Target, a DUF3253 domain-containing protein from Pyrenophora: MFLSNYFALPRRLGALASGDWLYAMALDDAQREVILRHADRLLSTRAWPKTICPSEIARALSRQELETLDASEWRDTMDAIRELVWEKRAAGEVEVMQKGQLVEAESLEHVRGPIRVRNIKK

Starting antibody Fv, with heavy (HC) and light (LC) chains each numbered sequentially: VH: EVQLEQSGAELMKPGASVKISCKATGYIFINLFIEWIKQRPGHSLEWIGEIYLIRRIAYYNEKVKGKVTFTADASSNTAYMQLSSLTSEDSAVYYCARYGDGGSYWGQGTTLTVSS VL: DIELTQSPATLSVTPGDSVSLSCRASQSVNSNLHWYQQKSHESPRLLIKYASQSISGIPSRFSGSGSGTDFTLSINSVETEDFGVYFCQQTRDYPFTFGGGTKLDIK

Structure prediction before any mutation:
């Protein structure tokens, strides 16, 4: 990714056209680990074929973890969580669904409304 | 269903090291966490820590820092716990466990006896 | 560390009695509190997850209630197979601590 050499730590500011994906990519390793740990635990403990909502990941965050993420409350983390879920989909780890159907969009920006997530059954 | 099978009982001398295994069989997702729990005779359960099996990322109780090391072999779905510099305080039954939506799954336990 | 205090330490009952076991947390664990039964020489068995959620294969006489810091495991009409030690565990924050246990004995 050519832009990786030019990334600065992102700011949580307004409607930057590329802000959503820059925000997710600018999370440091510790911030990513916090989110991924909660995501992976929920996904591994949810009995297949049941799904989770990304908000379940956000609501699992402790106050200390929210501080690590520079978030005032769990809702502030939802954009970052959605981006990381999409990364897991692209890596072939999870599938993303809406209303019981697999989402076929190639990018998150074209997905409207709530999503559901589950592990891929291998 | 997931089943956890642990290695057998160990009789060890003080100062030695031991490695206990926990093999997961059945339905295994790539993001499996394995919990490790200690129980001394007549005592409660003590959470030692957990390992994210595939990524080999370990989380430890601070009380066991420097005593315990978790490792894993993702190809065999086996987690390992190594205890070093053994003392009589390490004599216990050690369990591996997994949590799940339909319940928790526990290995049969591995009895470790440390005596001079 | 979040400390879990179970009471009573031992409870002696006659089969058919209904009992309640207490688990109190030193700080809120929301509903991330689970109950286990351990019989002599056996691995623990999960009875209740997330304070009050049932587990397939566990008799309906076991139920859980509470949130935050005060939790209760109830056994309606104790049977002889229920004697053993009961533990609570929180999974809100590391380390995932256990309570000291309540031993359920036959009177």
């Amino acid at each position: 990714m050519f832009l990786s050499n030019y990334f600065a730590l992102p700011r949580r500011l307004g409607a930057l056209a590329s802000g959503d994906w820059l925000y997710a990519m600018a999370l440091d390793d510790a911030q990513r680990e916090v989110i991924l740990r909660h995501a992976d635990r929920l996904l591994s403990t949810r009995a297949w074929p049941k799904t989770i909502c990304p908000s379940e990941i956000a609501r699992a965050l402790s106050r200390q973890e929210l501080e690590t993420l520079d978030a005032s409350e769990w809702r502030d983390t939802m954009d970052a969580i959605r981006e990381l879920v999409w990364e897991k989909r692209a890596a072939g780890e999870v599938e993303v669904m809406q209303k019981g159907q697999l989402v076929e969009a190639e990018s998150l920006e074209h997905v409207r409304g709530p999503i559901r997530v589950r592990n891929i059954k291998k | 269903e997931v089943q956890l099978e642990q290695s057998g009982a160990e009789l060890m001398k003080p100062g030695a090291s031991v490695k206990i295994s926990c093999k997961a069989t059945g339905y295994i997702f790539i993001n499996l966490f394995i919990e490790w729990i200690k129980q001394r005779p007549g005592h409660s359960l003590e959470w030692i820590g957990e390992i994210y099996l595939i990524r080999r990322i370990a989380y430890y109780n601070e009380k066991v820092k420097g005593k315990v090391t978790f490792t894993a072999d993702a190809s065999s779905n086996t987690a390992y716990m190594q205890l070093s510099s053994l003392t009589s305080e390490d004599s216990a039954v050690y369990y591996c466990a997994r949590y799940g939506d339909g319940g928790s799954y526990w290995g049969q336990g591995t009895t470790l006896t440390v005596s001079s | 560390d979040i400390e879990l205090t179970q009471s009573p330490a031992t409870l002696s009952v006659t089969p058919g009695d209904s009992v309640s076991l207490s688990c109190r947390a030193s700080q809120s664990v929301n509903s991330n509190l689970h109950w286990y039964q351990q019989k002599s020489h056996e691995s623990p068995r999960l009875l209740i997850k997330y304070a009050s959620q049932s587990i397939s294969g566990i008799p309906s006489r076991f139920s859980g209630s509470g949130s935050g810091t005060d939790f209760t495991l109830s056994i309606n009409s104790v049977e002889t197979e229920d004697f053993g030690v009961y533990f609570c565990q929180q999974t809100r924050d590391y380390p995932f601590t256990f309570g000291g246990g309540t031993k359920l004995d036959i009177k």

Everything said here about binding, structures and outcomes alike, was predicted by computation rather than measured.

The first mutant combined HC N31→M and HC G100→D. HC N31 had hydrogen-bonded with target D40, S44 and N119, while HC G100 only grazed target T45. The pair was predicted to be beneficial and became the running best. HC M31 made no lasting contact, and HC D100 only brushed target S44 and T45. The pose shifted, however, bringing HC L32 against target D40, and HC Y52 and Y59 into new interactions with target R37. The gain may have come from this repositioning.

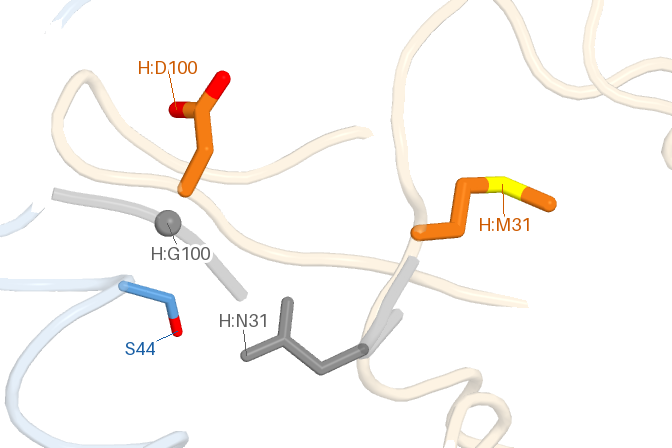
HC N31→M and G100→D near target S44, with the old binder overlaid on the new pose, old side chains gray, new ones orange and target residues blue. Dashes in these pictures mark polar contacts in a single prediction; the description keeps to bonds found in a majority of the models.

Next came HC Y52→H and HC R55→Y. HC Y52 lay against target R37 and D40, hydrogen-bonding to D40 and the L36 backbone; HC R55 scarcely reached target L36. The predicted effect was strongly negative. No reliable pose emerged, perhaps because histidine was too small to fill the tyrosine's place, although either mutation could have been responsible.

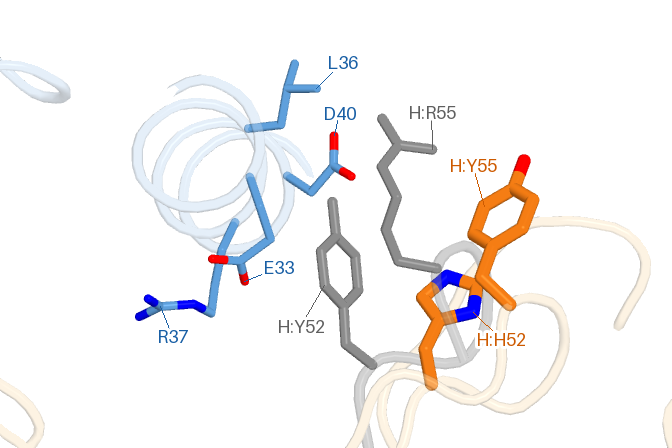
HC Y52→H and R55→Y, overlaid on the earlier pose beside target E33, L36, R37 and D40.

HC Y52→D replaced the same tyrosine, alongside LC F96→W at a ring that rested on target R41. This mutant was expected to reduce affinity sharply, and its placement was uncertain. Aspartate would remove the aromatic surface and put a negative charge near target D40, a plausible cause.

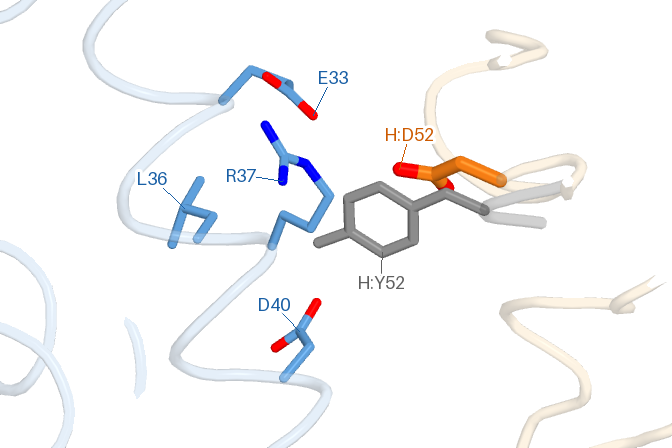
HC Y52→D on the earlier pose, with target E33, L36, R37 and D40.

HC L32→N and HC I57→H changed side chains that leaned on target D40 and E33, respectively. The combination was predicted to be neutral and was not kept. HC H57 added a hydrogen bond to target E33, but HC N32 only skimmed target S44, and LC Y50 lost its bond to target T45. Gains and losses may have cancelled.

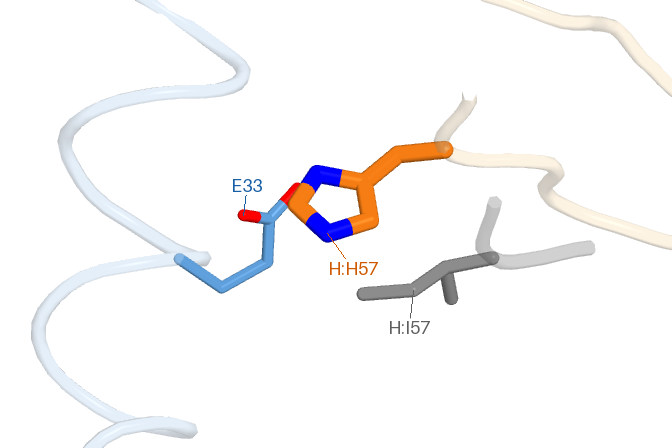
HC I57→H beside target E33.

HC Y52→D was then paired with HC D100→Y, altering the ring against target R37 and D40 and a marginal contact with target S44 and T45. The prediction was strongly deleterious, with no dependable pose. This repeat suggested that aspartate suited HC 52 poorly, though it was never tested alone.

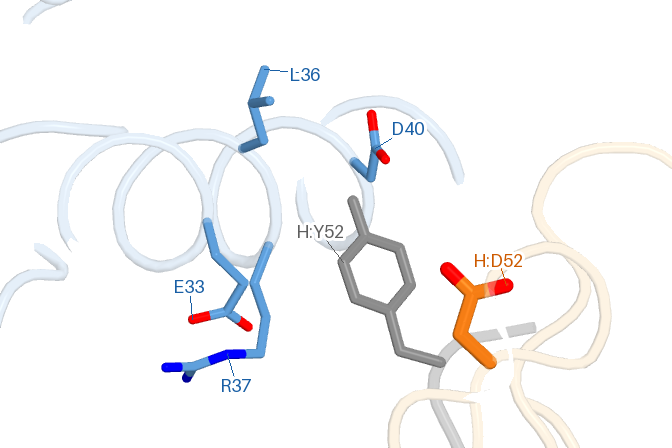
HC Y52→D superimposed on the earlier pose near target L36, R37 and D40.

In the next mutant, HC F29→N removed a ring touching target K122, and HC F33→R replaced one lying across target R37, D40 and R41. Affinity was expected to stay about the same, so the running best stood. In a shifted pose, HC R33 hydrogen-bonded to target S44 but sat near the like charge of target R41. HC M31 gained contact with target L43, S44 and E93, possibly offsetting interactions lost by HC L32 and Y52.

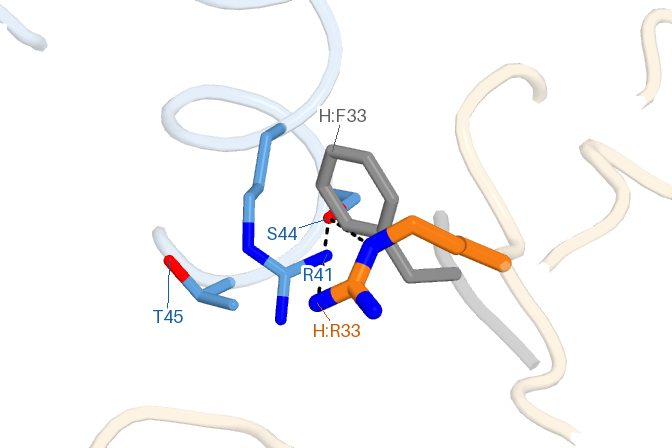
HC F33→R with target R41, S44 and T45, the old binder overlaid on the new pose.

HC F29→M, D100→L and D101→I were tried together. HC F29 touched target K122, HC D100 brushed target S44 and T45, and HC D101 met target A47 while bonding backbone to backbone with target S44. A large negative effect was predicted. The complex could not be modelled confidently; the HC loop may have needed polar side chains here.

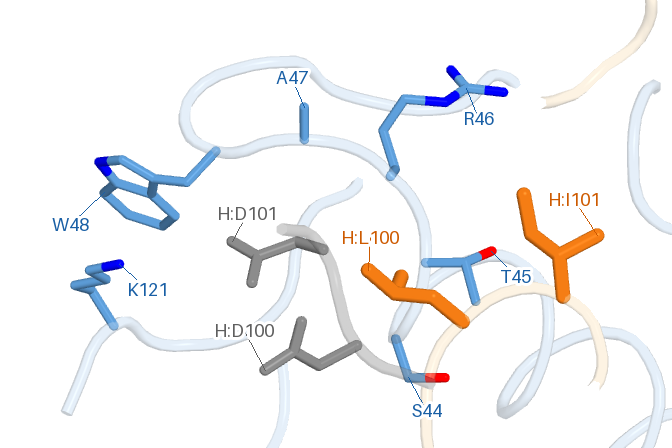
HC D100→L and D101→I on the earlier pose, near target S44 through W48.

Another mutant carried HC L32→W, HC D101→E and LC R92→N. The HC residues had contacted target D40, S44 and A47, and LC R92 had hydrogen-bonded to the backbone of target A60 and L61. The set was predicted to be highly deleterious and gave no trustworthy pose. Asparagine probably lacked arginine's reach, but the larger HC side chains could also have interfered.

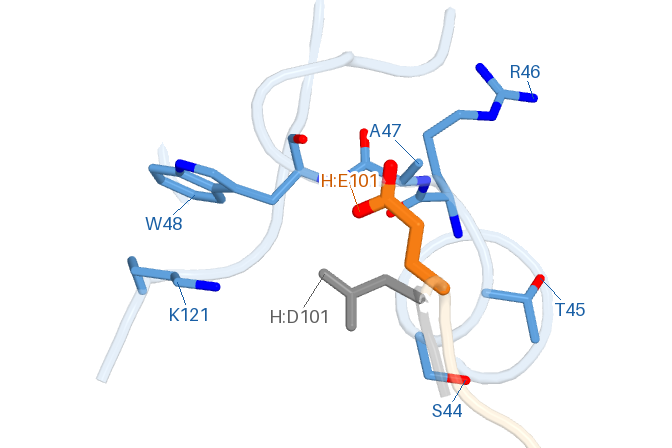
HC D101→E overlaid on the earlier pose by target S44 through W48.

LC Y50→F and LC Y94→R followed. LC Y50 hydrogen-bonded to target T45, while LC Y94 lay on target R37 and bonded to target R41. Together they were expected to reduce affinity greatly. No clear binding mode remained. Phenylalanine lacks the bonding hydroxyl, and an arginine at LC 94 would likely be repelled by the target's arginines.

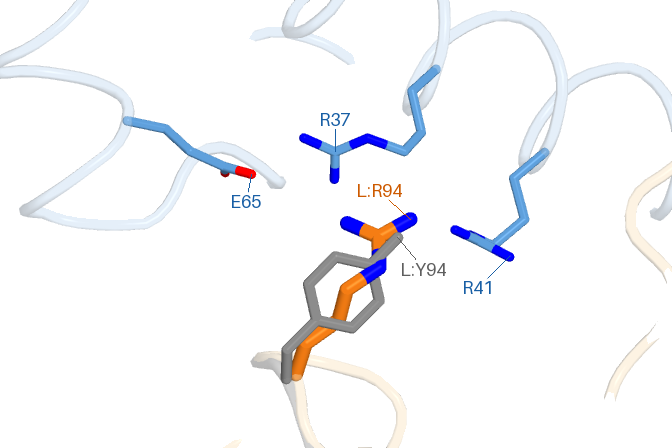
LC Y94→R on the earlier pose, with target R37, R41 and E65.

LC Y94→H changed that same partner of target R37 and R41, together with HC Y99→N at a residue that hardly met target T45. The predicted effect was again strongly negative, and the pose was unresolved. Histidine is mostly uncharged, so lost tyrosine reach may have mattered, as might a structural role for HC Y99.

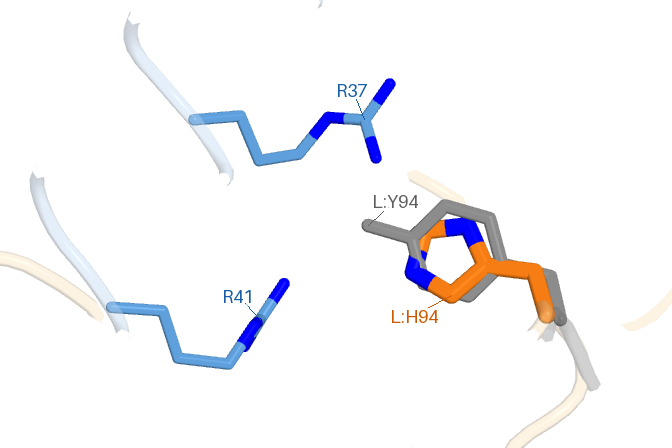
LC Y94→H superimposed on the earlier pose beside target R37 and R41.

HC Y59→M came with LC D93→Y. HC Y59 both contacted and hydrogen-bonded to target E33 and R37, whereas LC D93 just reached target S62. This mutant was predicted to be severely deleterious and could not be placed reliably. Methionine offers neither ring nor hydroxyl, making the HC mutation the likelier cause.

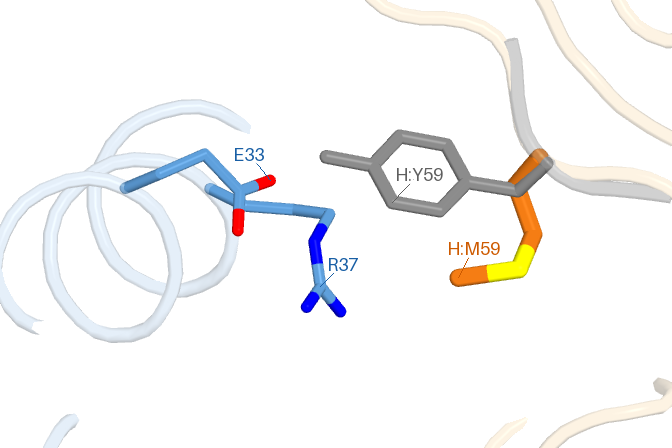
HC Y59→M on the earlier pose, facing target E33 and R37.

HC Y59→R, HC D100→N and LC Y50→R altered, in turn, the tyrosine spanning target E33 and R37, a faint contact with target S44 and T45, and a hydrogen bond to target T45. Much lower affinity was expected. No convincing pose was found, possibly because both tyrosines gave way to positive charges near an arginine-rich surface.

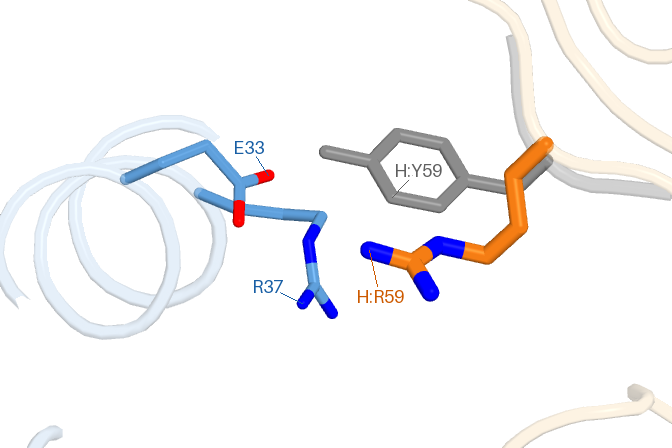
HC Y59→R overlaid on the earlier pose near target E33 and R37.

HC M31→N restored the original asparagine and was joined by HC G102→K. Neither old residue had touched the target consistently. The predicted effect was positive, and this became the running best. Neither new residue made a stable contact either, although LC Y50 now rested against target L42. The contacts did not clearly explain the gain.

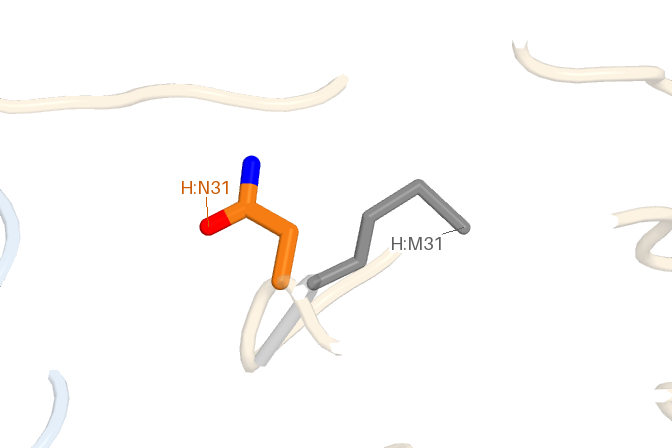
HC M31→N, with no target residue close enough to draw.

On this background came HC L32→N, HC E50→I and LC R92→S. HC L32 touched target D40, HC E50 formed a salt bridge with target R41, and LC R92 held the backbone of target A60 and L61. The mutations were predicted to be strongly deleterious, leaving no credible pose. Isoleucine cannot form the salt bridge and serine was probably too short for the backbone bonds; either loss might have sufficed.

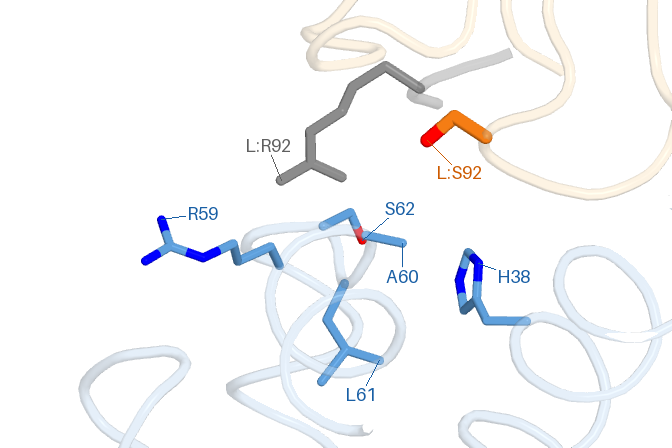
LC R92→S near target R59, A60, L61 and S62.

HC L32→N was next combined with HC Y52→W and LC F96→W. HC L32 sat on target D40, HC Y52 engaged target L36, R37 and D40, and LC F96 lay against target R41. The mutant was expected to enhance affinity and became the running best. HC W52 covered target L36, R37 and D40 and still hydrogen-bonded to D40. LC W96 stayed on target R41, and HC N32 grazed target S44. Target R37 gained a salt bridge with HC E50 but lost its bond to HC Y59, and the backbone bond of HC D101 moved to target T45. Tryptophan's broad ring and NH donor plausibly suited this helix, though no mutation was isolated.

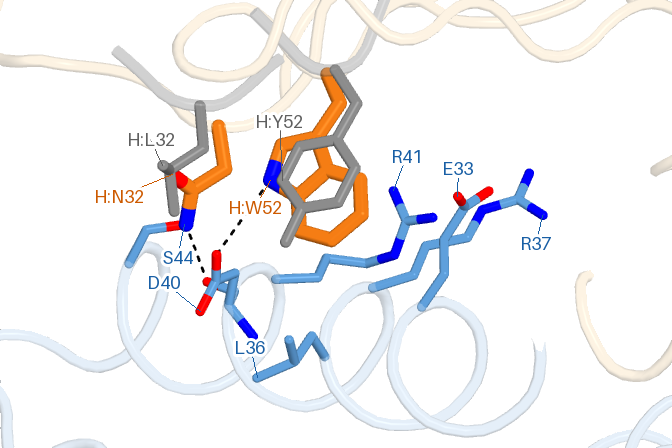
HC Y52→W and L32→N among target L36, R37, D40, R41 and S44.

HC I54→Q and HC D100→N changed a residue with no persistent contact and one resting on target T45. They were predicted to be beneficial and were carried forward. HC Q54 lightly touched target D40 and E93, and HC N100 only brushed target T45. Meanwhile, HC F29 settled against target T45, R46 and A47 as HC D101 left target R46, so the benefit may have been indirect.

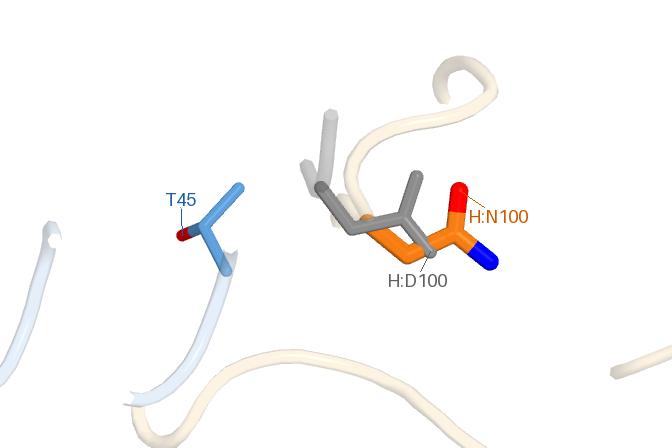
HC D100→N beside target T45.

That mutant was the best overall, with a large predicted improvement over the start. It retained HC L32→N, Y52→W, I54→Q, G100→N and G102→K, plus LC F96→W.

Final sequence: VH: EVQLEQSGAELMKPGASVKISCKATGYIFINNFIEWIKQRPGHSLEWIGEIWLQRRIAYYNEKVKGKVTFTADASSNTAYMQLSSLTSEDSAVYYCARYNDKGSYWGQGTTLTVSS VL: DIELTQSPATLSVTPGDSVSLSCRASQSVNSNLHWYQQKSHESPRLLIKYASQSISGIPSRFSGSGSGTDFTLSINSVETEDFGVYFCQQTRDYPWTFGGGTKLDIK

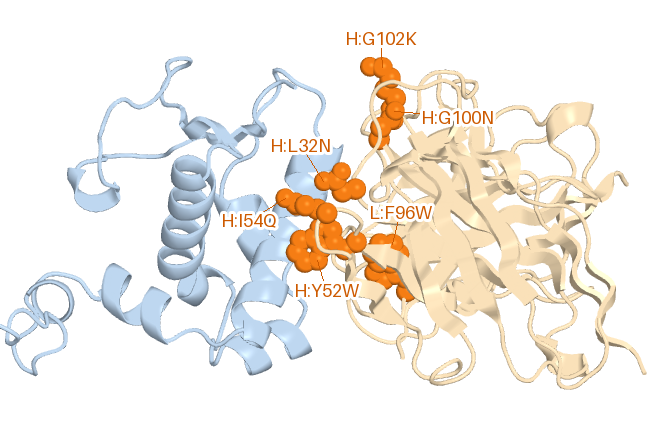
The final complex, with the target pale blue, the binder pale orange and side chains differing from the start as orange spheres.

The predictions favored aromatic and acidic side chains around the target helix bearing E33, R37, D40 and R41. Large rings able to hydrogen-bond suited HC 52, HC 59 and LC 94, supported by HC F33 and LC W96, while HC E35 and E50 paired with target R41. Farther along, HC N31 and N32 supplied small polar partners for target D40, S44 and T45, beside the ring of HC F29. At the edges, HC D101 bonded to the target backbone and paired with target K50, and the long LC R92 reached the backbone of target R59 through L61.

The predictions disfavored mutants with a small or acidic residue at HC 52, without tyrosine at HC 59 or LC 94, or lacking HC E50, HC D101 or LC R92. Because mutations always came in groups, these preferences remained inferences. Overall, the predictions favored keeping the charged anchors and large rings while varying loosely engaged positions such as HC 54, 100 and 102.